Target, a thioredoxin domain-containing protein from Shewanella (possibly one domain of it): MIRRGLMLGLWLFAGSLTAAPLLTAQSLDARAAIMAGQRWVSICWSLDCPACIRELGELKSLLPQIDRERLLLINTDADADREQEQEQLLAQLGLTALPQLSFADGQEQQGRFLLDPSWYGELPRTFFIDESGNWKGKSGLVEQQWLRQWLTQDEASKQTAQQ

Starting design, a 79-residue minibinder: SEEALEELGEALYNYVFEELQKLSEEKREKFQALHRKAVNKAALKVVKNVKDPEARAKLISFVSYFIALETLQKILEED

Folding the sequences together gives this model.
Amino acid sequence: MIRRGLMLGLWLFAGSLTAAPLLTAQSLDARAAIMAGQRWVSICWSLDCPACIRELGELKSLLPQIDRERLLLINTDADADREQEQEQLLAQLGLTALPQLSFADGQEQQGRFLLDPSWYGELPRTFFIDESGNWKGKSGLVEQQWLRQWLTQDEASKQTAQQ
Amino acid sequence: SEEALEELGEALYNYVFEELQKLSEEKREKFQALHRKAVNKAALKVVKNVKDPEARAKLISFVSYFIALETLQKILEED
Repeated sequence: MIRRGLMLGLWLFAGSLTAAPLLTAQSLDARAAIMAGQRWVSICWSLDCPACIRELGELKSLLPQIDRERLLLINTDADADREQEQEQLLAQLGLTALPQLSFADGQEQQGRFLLDPSWYGELPRTFFIDESGNWKGKSGLVEQQWLRQWLTQDEASKQTAQQ
Repeated sequence: SEEALEELGEALYNYVFEELQKLSEEKREKFQALHRKAVNKAALKVVKNVKDPEARAKLISFVSYFIALETLQKILEED
């Protein structure tokens, strides 16, 4: 049954209809629930973090080797005016299909609190989440091989790869 | 209604957030660790019975508010 809402193809509003969803307690818990029982990673990044951007650029070669749903990108700019620049950068890096959340405009402290109350906000920052929902944060660059090993060595990941 | 459930969830989470700000950093960290484990456990039970990923996420988002209230109560009772 066709809903009354019309397709976007002929609408005159040309702006982006999909900004990255905001990081909230609800969206973070929903993501964690989707990943429950599996290893996954959340990667914090900012437009003003050159090391973050270099790390993101290295992810493209990893994507064919892992379940992409296990990588969550979290933008920490907390600046609604930079959403288009953020989207353009991820498109240049081939990462737009990855799960994404963004800190809400002006709410950097609240976003950090939701992720890790003891984190001072330094970047690059990666959170490794195990099968039981335990989070461990690591500041600094993370080697691509370590990310791959973390994401592919649990039993759920091996079962998906065999099928 | 779905809108009414979302409004209830927001109010409950705002209550929990406000109460957490009154606690020491140590207790807030303990709250977060306990909450994350409980959400993980609940999600694993839901996965057995709900196959649609979107439906699972919505259900867990709703249940997580009550998990947050229960976890807050446990922290407050420990003194």

The site on the target took in a helix running through Ala25, Gln26, Asp29 and Ala33, a helix and loop from Gln110 to Ser118, and a loop and strand from Glu131 to Trp135. The binder faced it with three helices. All structures here, and every gain, loss or lack of change in binding, were estimated by computation and not measured. Each design was made from, and compared with, the best one so far, called the parent.

## Design 1: position 40

The first design had glutamine in place of Asn40, a residue of the binder's second helix that lay against the target's Ala36, Ser132 and Gly133. With this mutation, predicted binding weakened sharply. The binder could no longer be placed reliably on the target. Glutamine keeps the amide but is one carbon longer, so the space between these small target residues may have been too tight for it.

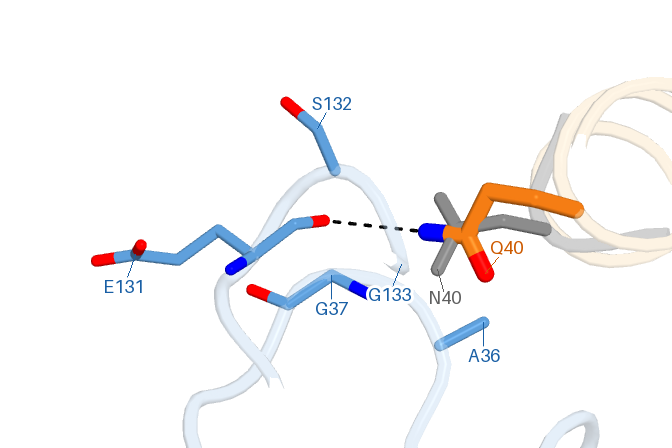
Glutamine (orange) in place of Asn40 (gray), with target residues Ala36, Gly37 and Glu131 to Gly133 in blue. Here and below, any dashes link polar atoms that lie close in one sampled model; the description keeps to bonds found in a majority of the models.

## Design 2: positions 35, 37 and 40

This design combined phenylalanine in place of His35, arginine in place of Lys37 and valine in place of Asn40. His35 had hydrogen-bonded to the target's Asp29, Lys37 had grazed its Ser132 and Asn134, and Asn40 sat as before. On the matter of these mutations, modelled binding suffered badly.

The binder docked differently, with Phe35 on the target's Phe113, Val40 on its Asp29, and Arg37 making no lasting contact. Replacing two polar interface residues with hydrophobic ones may have undone the original fit, though no single mutation could be blamed.

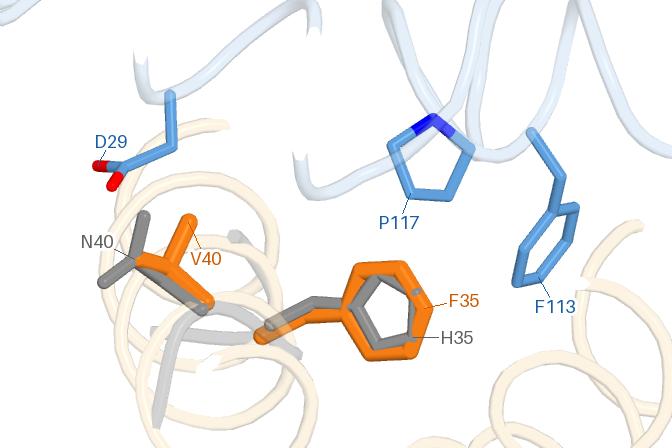
Valine in place of Asn40 and phenylalanine in place of His35, with the old binder overlaid on the new pose and target Asp29, Phe113 and Pro117 shown.

## Design 3: position 28

Glutamine was put in place of Arg28, which rested on the target's Phe113 from the second helix. The mutation was predicted to be favorable for binding, and this design became the parent.

Gln28 touched both Phe113 and Pro117 of the target. The binder's Glu25 and Glu29 also reached target Ser118, the latter with a hydrogen bond, although Glu29 came near the similarly charged target Asp116. A shorter, uncharged side chain probably let this end of the helix settle against the loop.

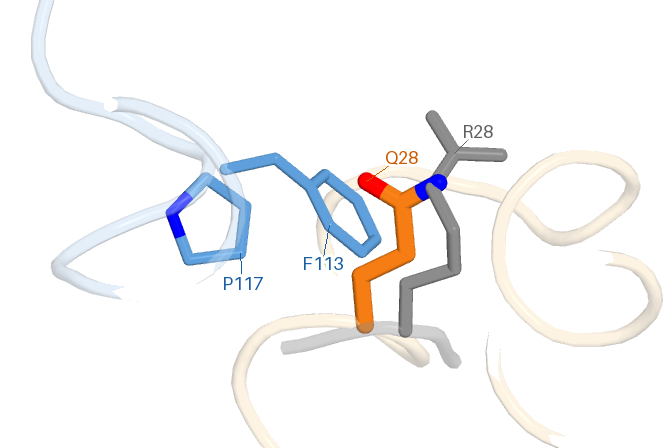
Glutamine in place of Arg28, with target Phe113 and Pro117.

## Design 4: position 2

Here alanine stood in place of Glu2, a first-helix residue with no persistent contact with the target. The computed affinity stayed about where it was, and the parent was kept. Ala2 was likewise away from the interface. The binder's Tyr65 lost its hold on target Gln26, which suggested that this contact mattered little.

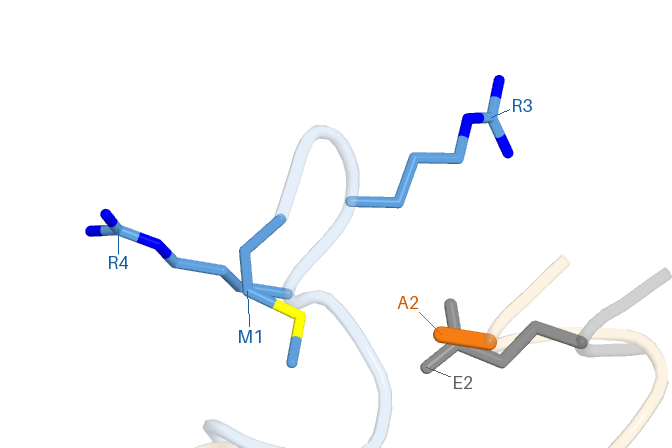
Alanine in place of Glu2, with target Met1, Arg3 and Arg4.

## Design 5: position 25

The next mutation was glutamine in place of Glu25, which leaned on the target's Ser118 from the start of the second helix. Predicted binding held steady, and the mutation was not carried forward. Gln25 touched target Pro117 as well as Ser118. The binder's Glu29 moved from target Asp116 toward Pro117, easing a repulsion but giving up its hydrogen bond to Ser118. These changes may have cancelled out.

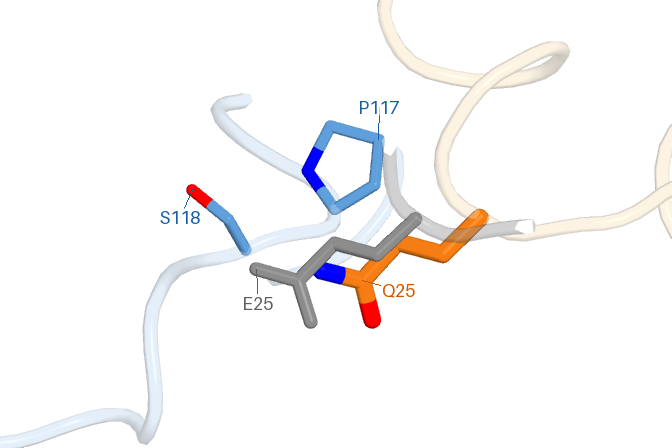
Glutamine in place of Glu25, with target Pro117 and Ser118.

## Design 6: position 32

Leucine went in place of Gln32, a second-helix residue that hydrogen-bonded to the backbone of the target's Leu114 and lay on its Pro117. Modelled binding improved, making this the new parent.

Leu32 gave up the hydrogen bond but stayed on the proline, which the binder's Glu25 now touched too. Burying an amide costs it its bonds to water, so a hydrophobic side chain against the proline ring was probably the better trade.

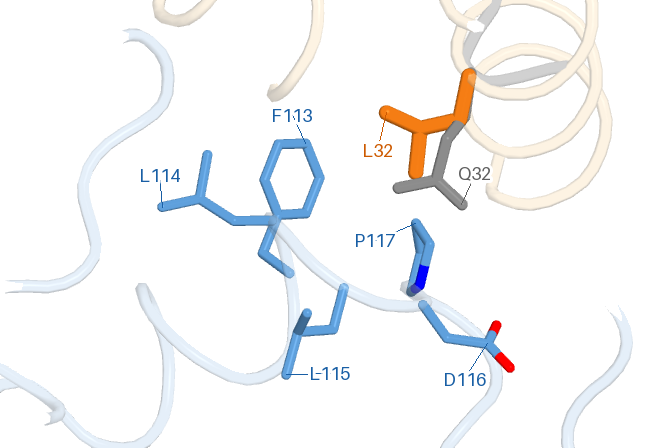
Leucine in place of Gln32, with target residues Phe113 to Pro117.

## Design 7: positions 17, 25 and 57

This design had leucine in place of Phe17, leucine in place of Glu25 and glycine in place of Ala57. Phe17, in the first helix, had contacted the target's Phe113, and Glu25 its Pro117 and Ser118. Ala57, in the third helix, had no regular partner. Together the mutations were predicted to favor binding, and all three passed into the new parent.

Leu17 met target Leu114, Leu25 stayed on Pro117 and Ser118, and Gly57 just brushed Ala30, Ala33 and Ile34. The binder also gained hydrogen bonds from Gln21 to target Gln110 and from Asn40 to the backbone of target Gly37. Its Tyr13 settled on target Asp29, while its Tyr65 left Gln26. The helices may have seated more snugly, but the credit could not be divided among the mutations.

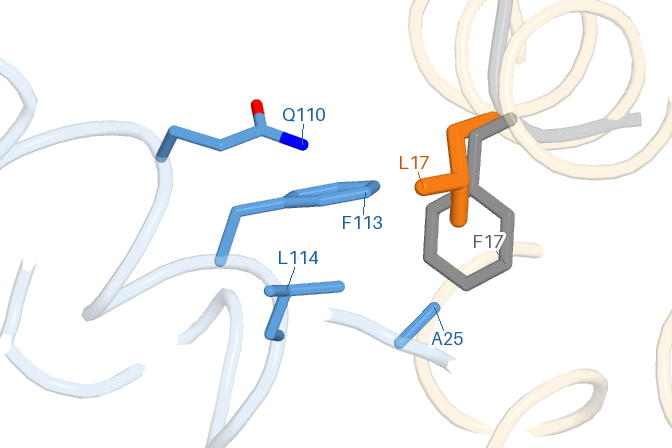
Leucine in place of Phe17, with target Ala25, Gln110, Phe113 and Leu114.

## Design 8: position 13

Leucine was tried in place of Tyr13, which reached from the first helix across the target's Ala25, Gln26 and Asp29 and hydrogen-bonded to the aspartate. The computed affinity fell, so the parent stood.

Leu13 kept Ala25 and Gln26 but lost Asp29. The binder's Gln21 also lost its bond to target Gln110, though the backbone of its Ser61 gained one to Gln26. Leucine probably lacked both the reach and the hydroxyl needed to engage the carboxylate.

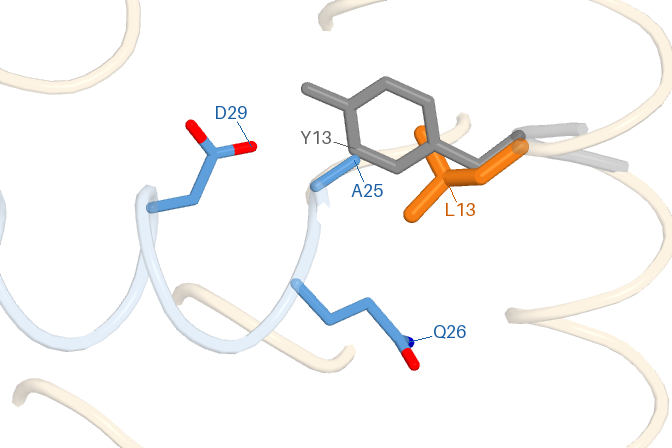
Leucine in place of Tyr13, with target Ala25, Gln26 and Asp29.

## Design 9: positions 29, 40 and 56

The mutations were isoleucine in place of Glu29, aspartate in place of Asn40 and isoleucine in place of Arg56. Glu29 had bonded to the target's Ser118 near Asp116, and Arg56 had skimmed its Ala33 and Ile34. Asn40 had hydrogen-bonded to the backbone of target Gly37 and Glu131. With these three, predicted binding weakened greatly.

No dependable pose emerged. Aspartate matches asparagine in size but is charged and cannot donate hydrogen bonds to backbone carbonyls. That made it a plausible cause, although the isoleucines were not tested separately.

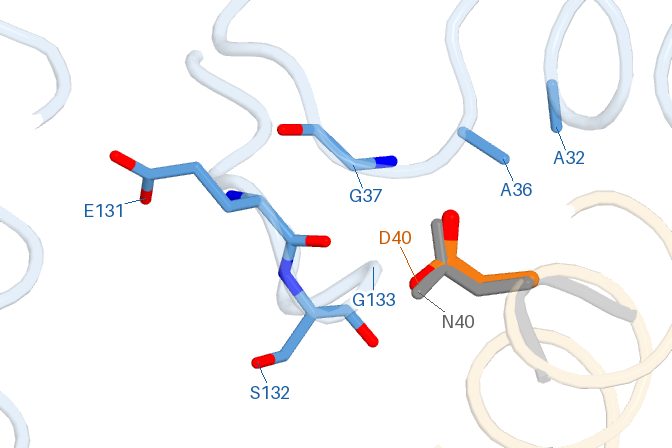
Aspartate in place of Asn40, overlaid on the earlier pose, with target Ala32, Ala36, Gly37 and Glu131 to Gly133.

## Design 10: position 25

Methionine was put in place of Leu25, which covered the target's Pro117 and Ser118. Modelled binding was essentially unaffected, and leucine was retained. Met25 touched the same two residues, so this edge of the interface seemed indifferent to the exact shape of a hydrophobic side chain.

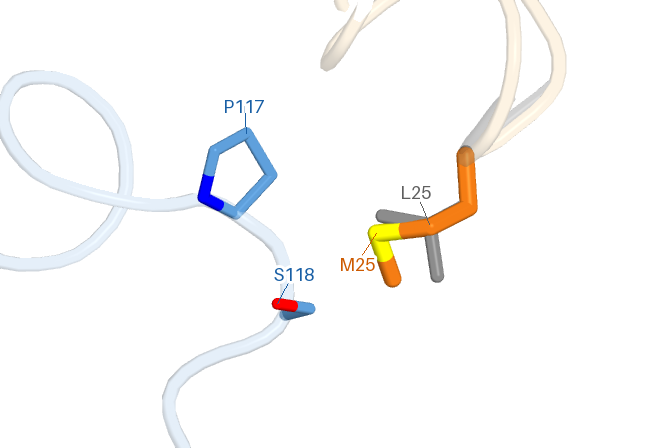
Methionine in place of Leu25, with target Pro117 and Ser118.

## Design 11: positions 20, 35 and 54

This design carried tyrosine in place of Leu20, tryptophan in place of His35 and glutamine in place of Glu54. Leu20 had lain against the target's Phe113, His35 had bonded to its Asp29, and Glu54 had sat near its Glu69. The combination was predicted to be very unfavorable for binding.

The modelled complex was too uncertain to show contacts. Two larger aromatic side chains may have crowded the interface, but their separate effects were unknown.

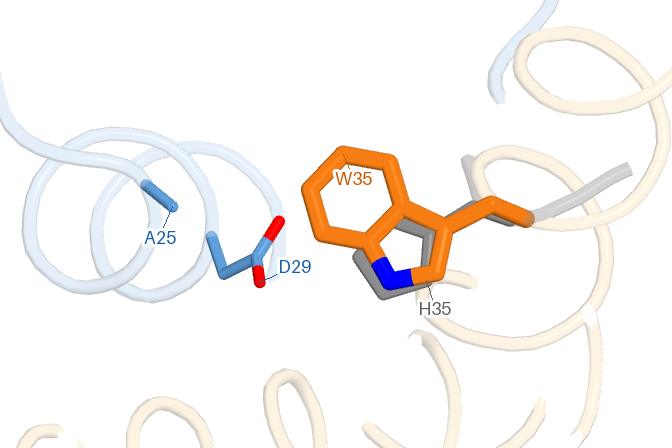
Tryptophan in place of His35, overlaid on the earlier pose, with target Ala25 and Asp29.

## Design 12: position 28

Asparagine went in place of Gln28, which spanned the target's Phe113 and Pro117. With this mutation, the predicted affinity dropped.

Asn28 touched both residues, but the binder shifted. Its Gln21 lost target Gln110 and Phe113, and its Tyr13 no longer lay against Asp29. The shorter amide may have kept its contacts only by pulling the binder out of position. Glutamine seemed to offer a suitable length between asparagine and arginine.

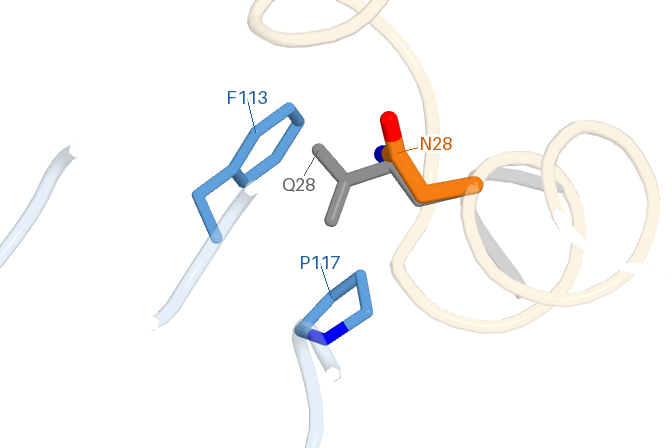
Asparagine in place of Gln28, with target Phe113 and Pro117.

## Design 13: position 21

Here tryptophan stood in place of Gln21, a first-helix residue that hydrogen-bonded to the target's Gln110 and touched its Phe113. Computed binding held about level, and the parent was unchanged. Trp21 lay on Phe113 without the hydrogen bond. Either the larger ring made up for the loss, or the bond had been worth little.

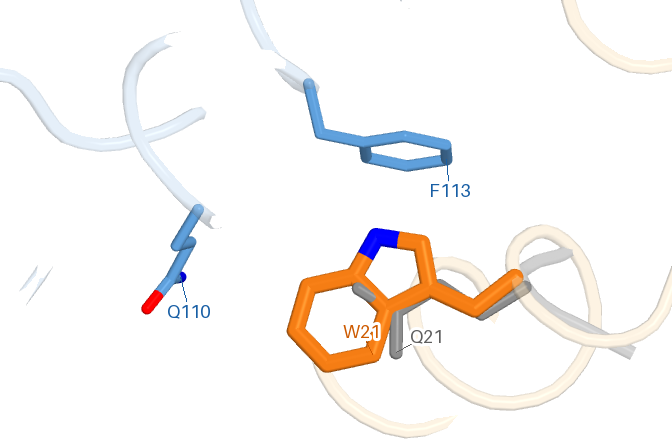
Tryptophan in place of Gln21, with target Gln110 and Phe113.

## Design 14: position 32

Histidine was tried in place of Leu32, which sat on the target's Pro117. Predicted binding suffered, so leucine stayed.

His32 kept the proline contact and hydrogen-bonded to the backbone of target Phe113, a residue that the binder's Leu17 now touched too. However, the binder's His35 fitted less closely against target Asp29, its Asn40 lost the bond to Gly37, and its Ser61 left Ala30. As with glutamine, a backbone hydrogen bond here apparently did not repay the loss of leucine's hydrophobic fit.

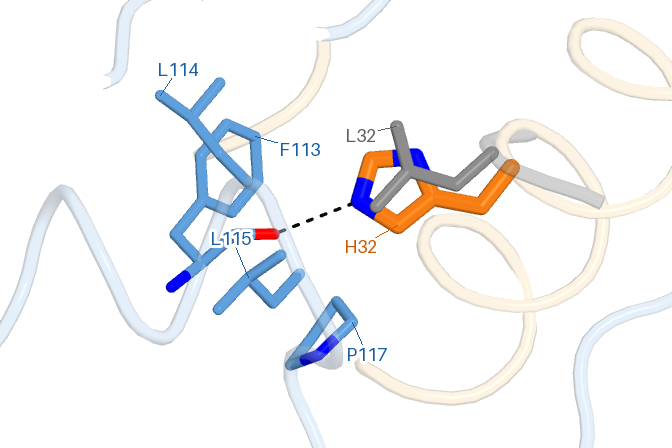
Histidine in place of Leu32, with the old binder overlaid on the new pose and target Phe113, Leu114, Leu115 and Pro117 shown.

## Design 15: position 54

Glutamine in place of Glu54 was now tested alone. This third-helix glutamate had been close to another negative charge, the target's Glu69. The mutation was neutral for predicted binding and was not kept.

Gln54 lightly touched target Ile34 and Glu69, and the binder's Arg56 gained a hydrogen bond to the backbone of target Ala33. Water probably screened the original repulsion. The result also pointed to position 20 or 35, or both, as the source of the loss in design 11.

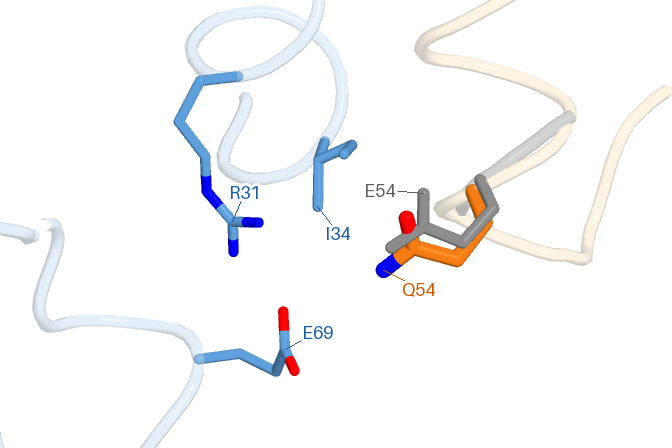
Glutamine in place of Glu54, with target Arg31, Ile34 and Glu69.

## Design 16: position 40

Phenylalanine was put in place of Asn40, which nestled among the target's Ala36, Ser132 and Gly133 and bonded to the backbone of Gly37 and Glu131. The modelled affinity fell steeply.

Phe40 occupied the same area but could form neither hydrogen bond. The binder's Tyr13 lost target Gln26 and Asp29, and new contacts from its Leu17 to Phe113 and its Ile60 to Asp29 did not compensate. Taken with the other replacements at this position, this suggested a spot that needed both asparagine's small size and its amide.

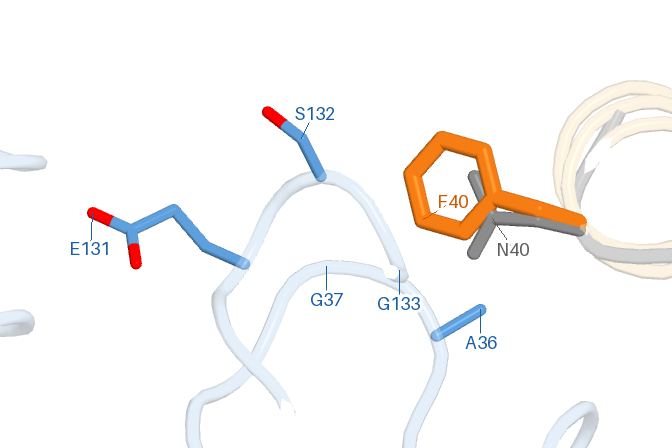
Phenylalanine in place of Asn40, with the old binder overlaid on the new pose and target Ala36, Gly37 and Glu131 to Gly133 shown.

## Design 17: position 36

Isoleucine went in place of Arg36, which extended from the second helix to lie on the target's Trp135 and hydrogen-bond to the backbone of Leu114 and Leu115. Predicted binding weakened severely.

Ile36 made only glancing contact with target Asp29 and Gly133, and the binder's Gln21 lost its bond to Gln110. Arginine's long chain and hydrogen-bond donors probably suited the tryptophan ring and backbone carbonyls in a way that a short, branched hydrocarbon could not.

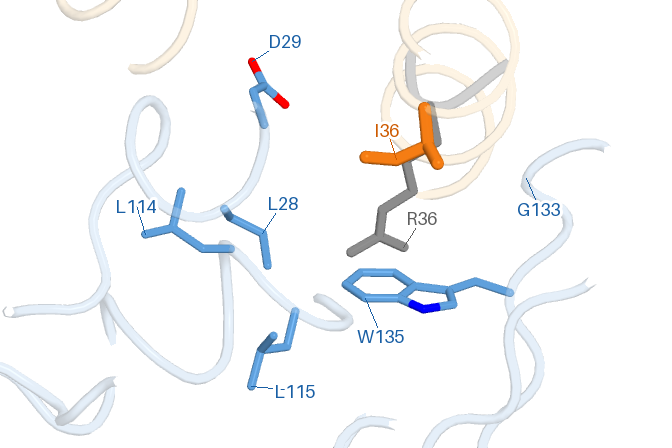
Isoleucine in place of Arg36, with target Leu28, Asp29, Leu114, Leu115, Gly133 and Trp135.

## What the predictions favored

Design 7 was the best overall, with a confidently modelled interface and far better predicted binding than the start. It carried leucine in place of each of Phe17, Glu25 and Gln32, glutamine in place of Arg28, and glycine in place of Ala57.

Final sequence: SEEALEELGEALYNYVLEELQKLSLEKQEKFLALHRKAVNKAALKVVKNVKDPEARGKLISFVSYFIALETLQKILEED

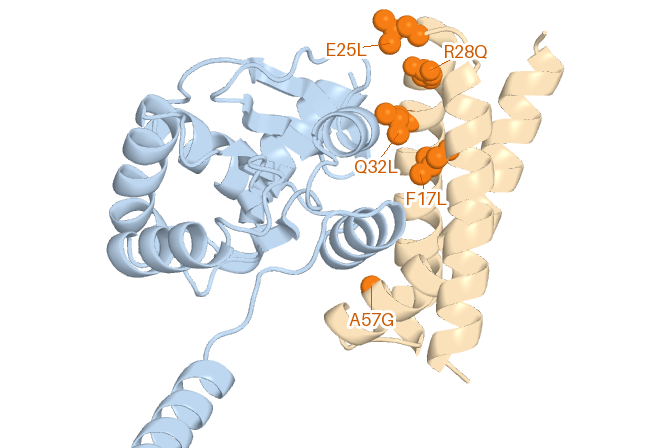
The final complex, with the target in pale blue, the binder in pale orange and side chains that differ from the start as orange spheres.

The predictions favored a binder anchored by specific polar residues on its second helix. Asn40 fitted the target's loops at Gly37 and Glu131, and Arg36 joined the backbone of target Leu114 and Leu115 to Trp135. The target's Asp29 was best met by hydrogen-bonding partners, namely the binder's Tyr13, Ser64 and His35, though His35 was never mutated alone and Ser64 was never mutated.

Over the target's Phe113, Leu114 and Pro117, the models preferred medium-sized, uncharged side chains: leucine at binder position 32 and glutamine at 28, flanked by leucines at 17, 20 and 25. Positions 21 and 25 tolerated alternatives, and removing the charge at 2 or 54 gained nothing. The changes to avoid, by these predictions, were replacing Asn40, putting short hydrophobic residues at 13 or 36, and using polar residues at 32 or a shorter amide at 28. Larger aromatics at 20 and 35 were also suspect, on evidence from combined mutations only.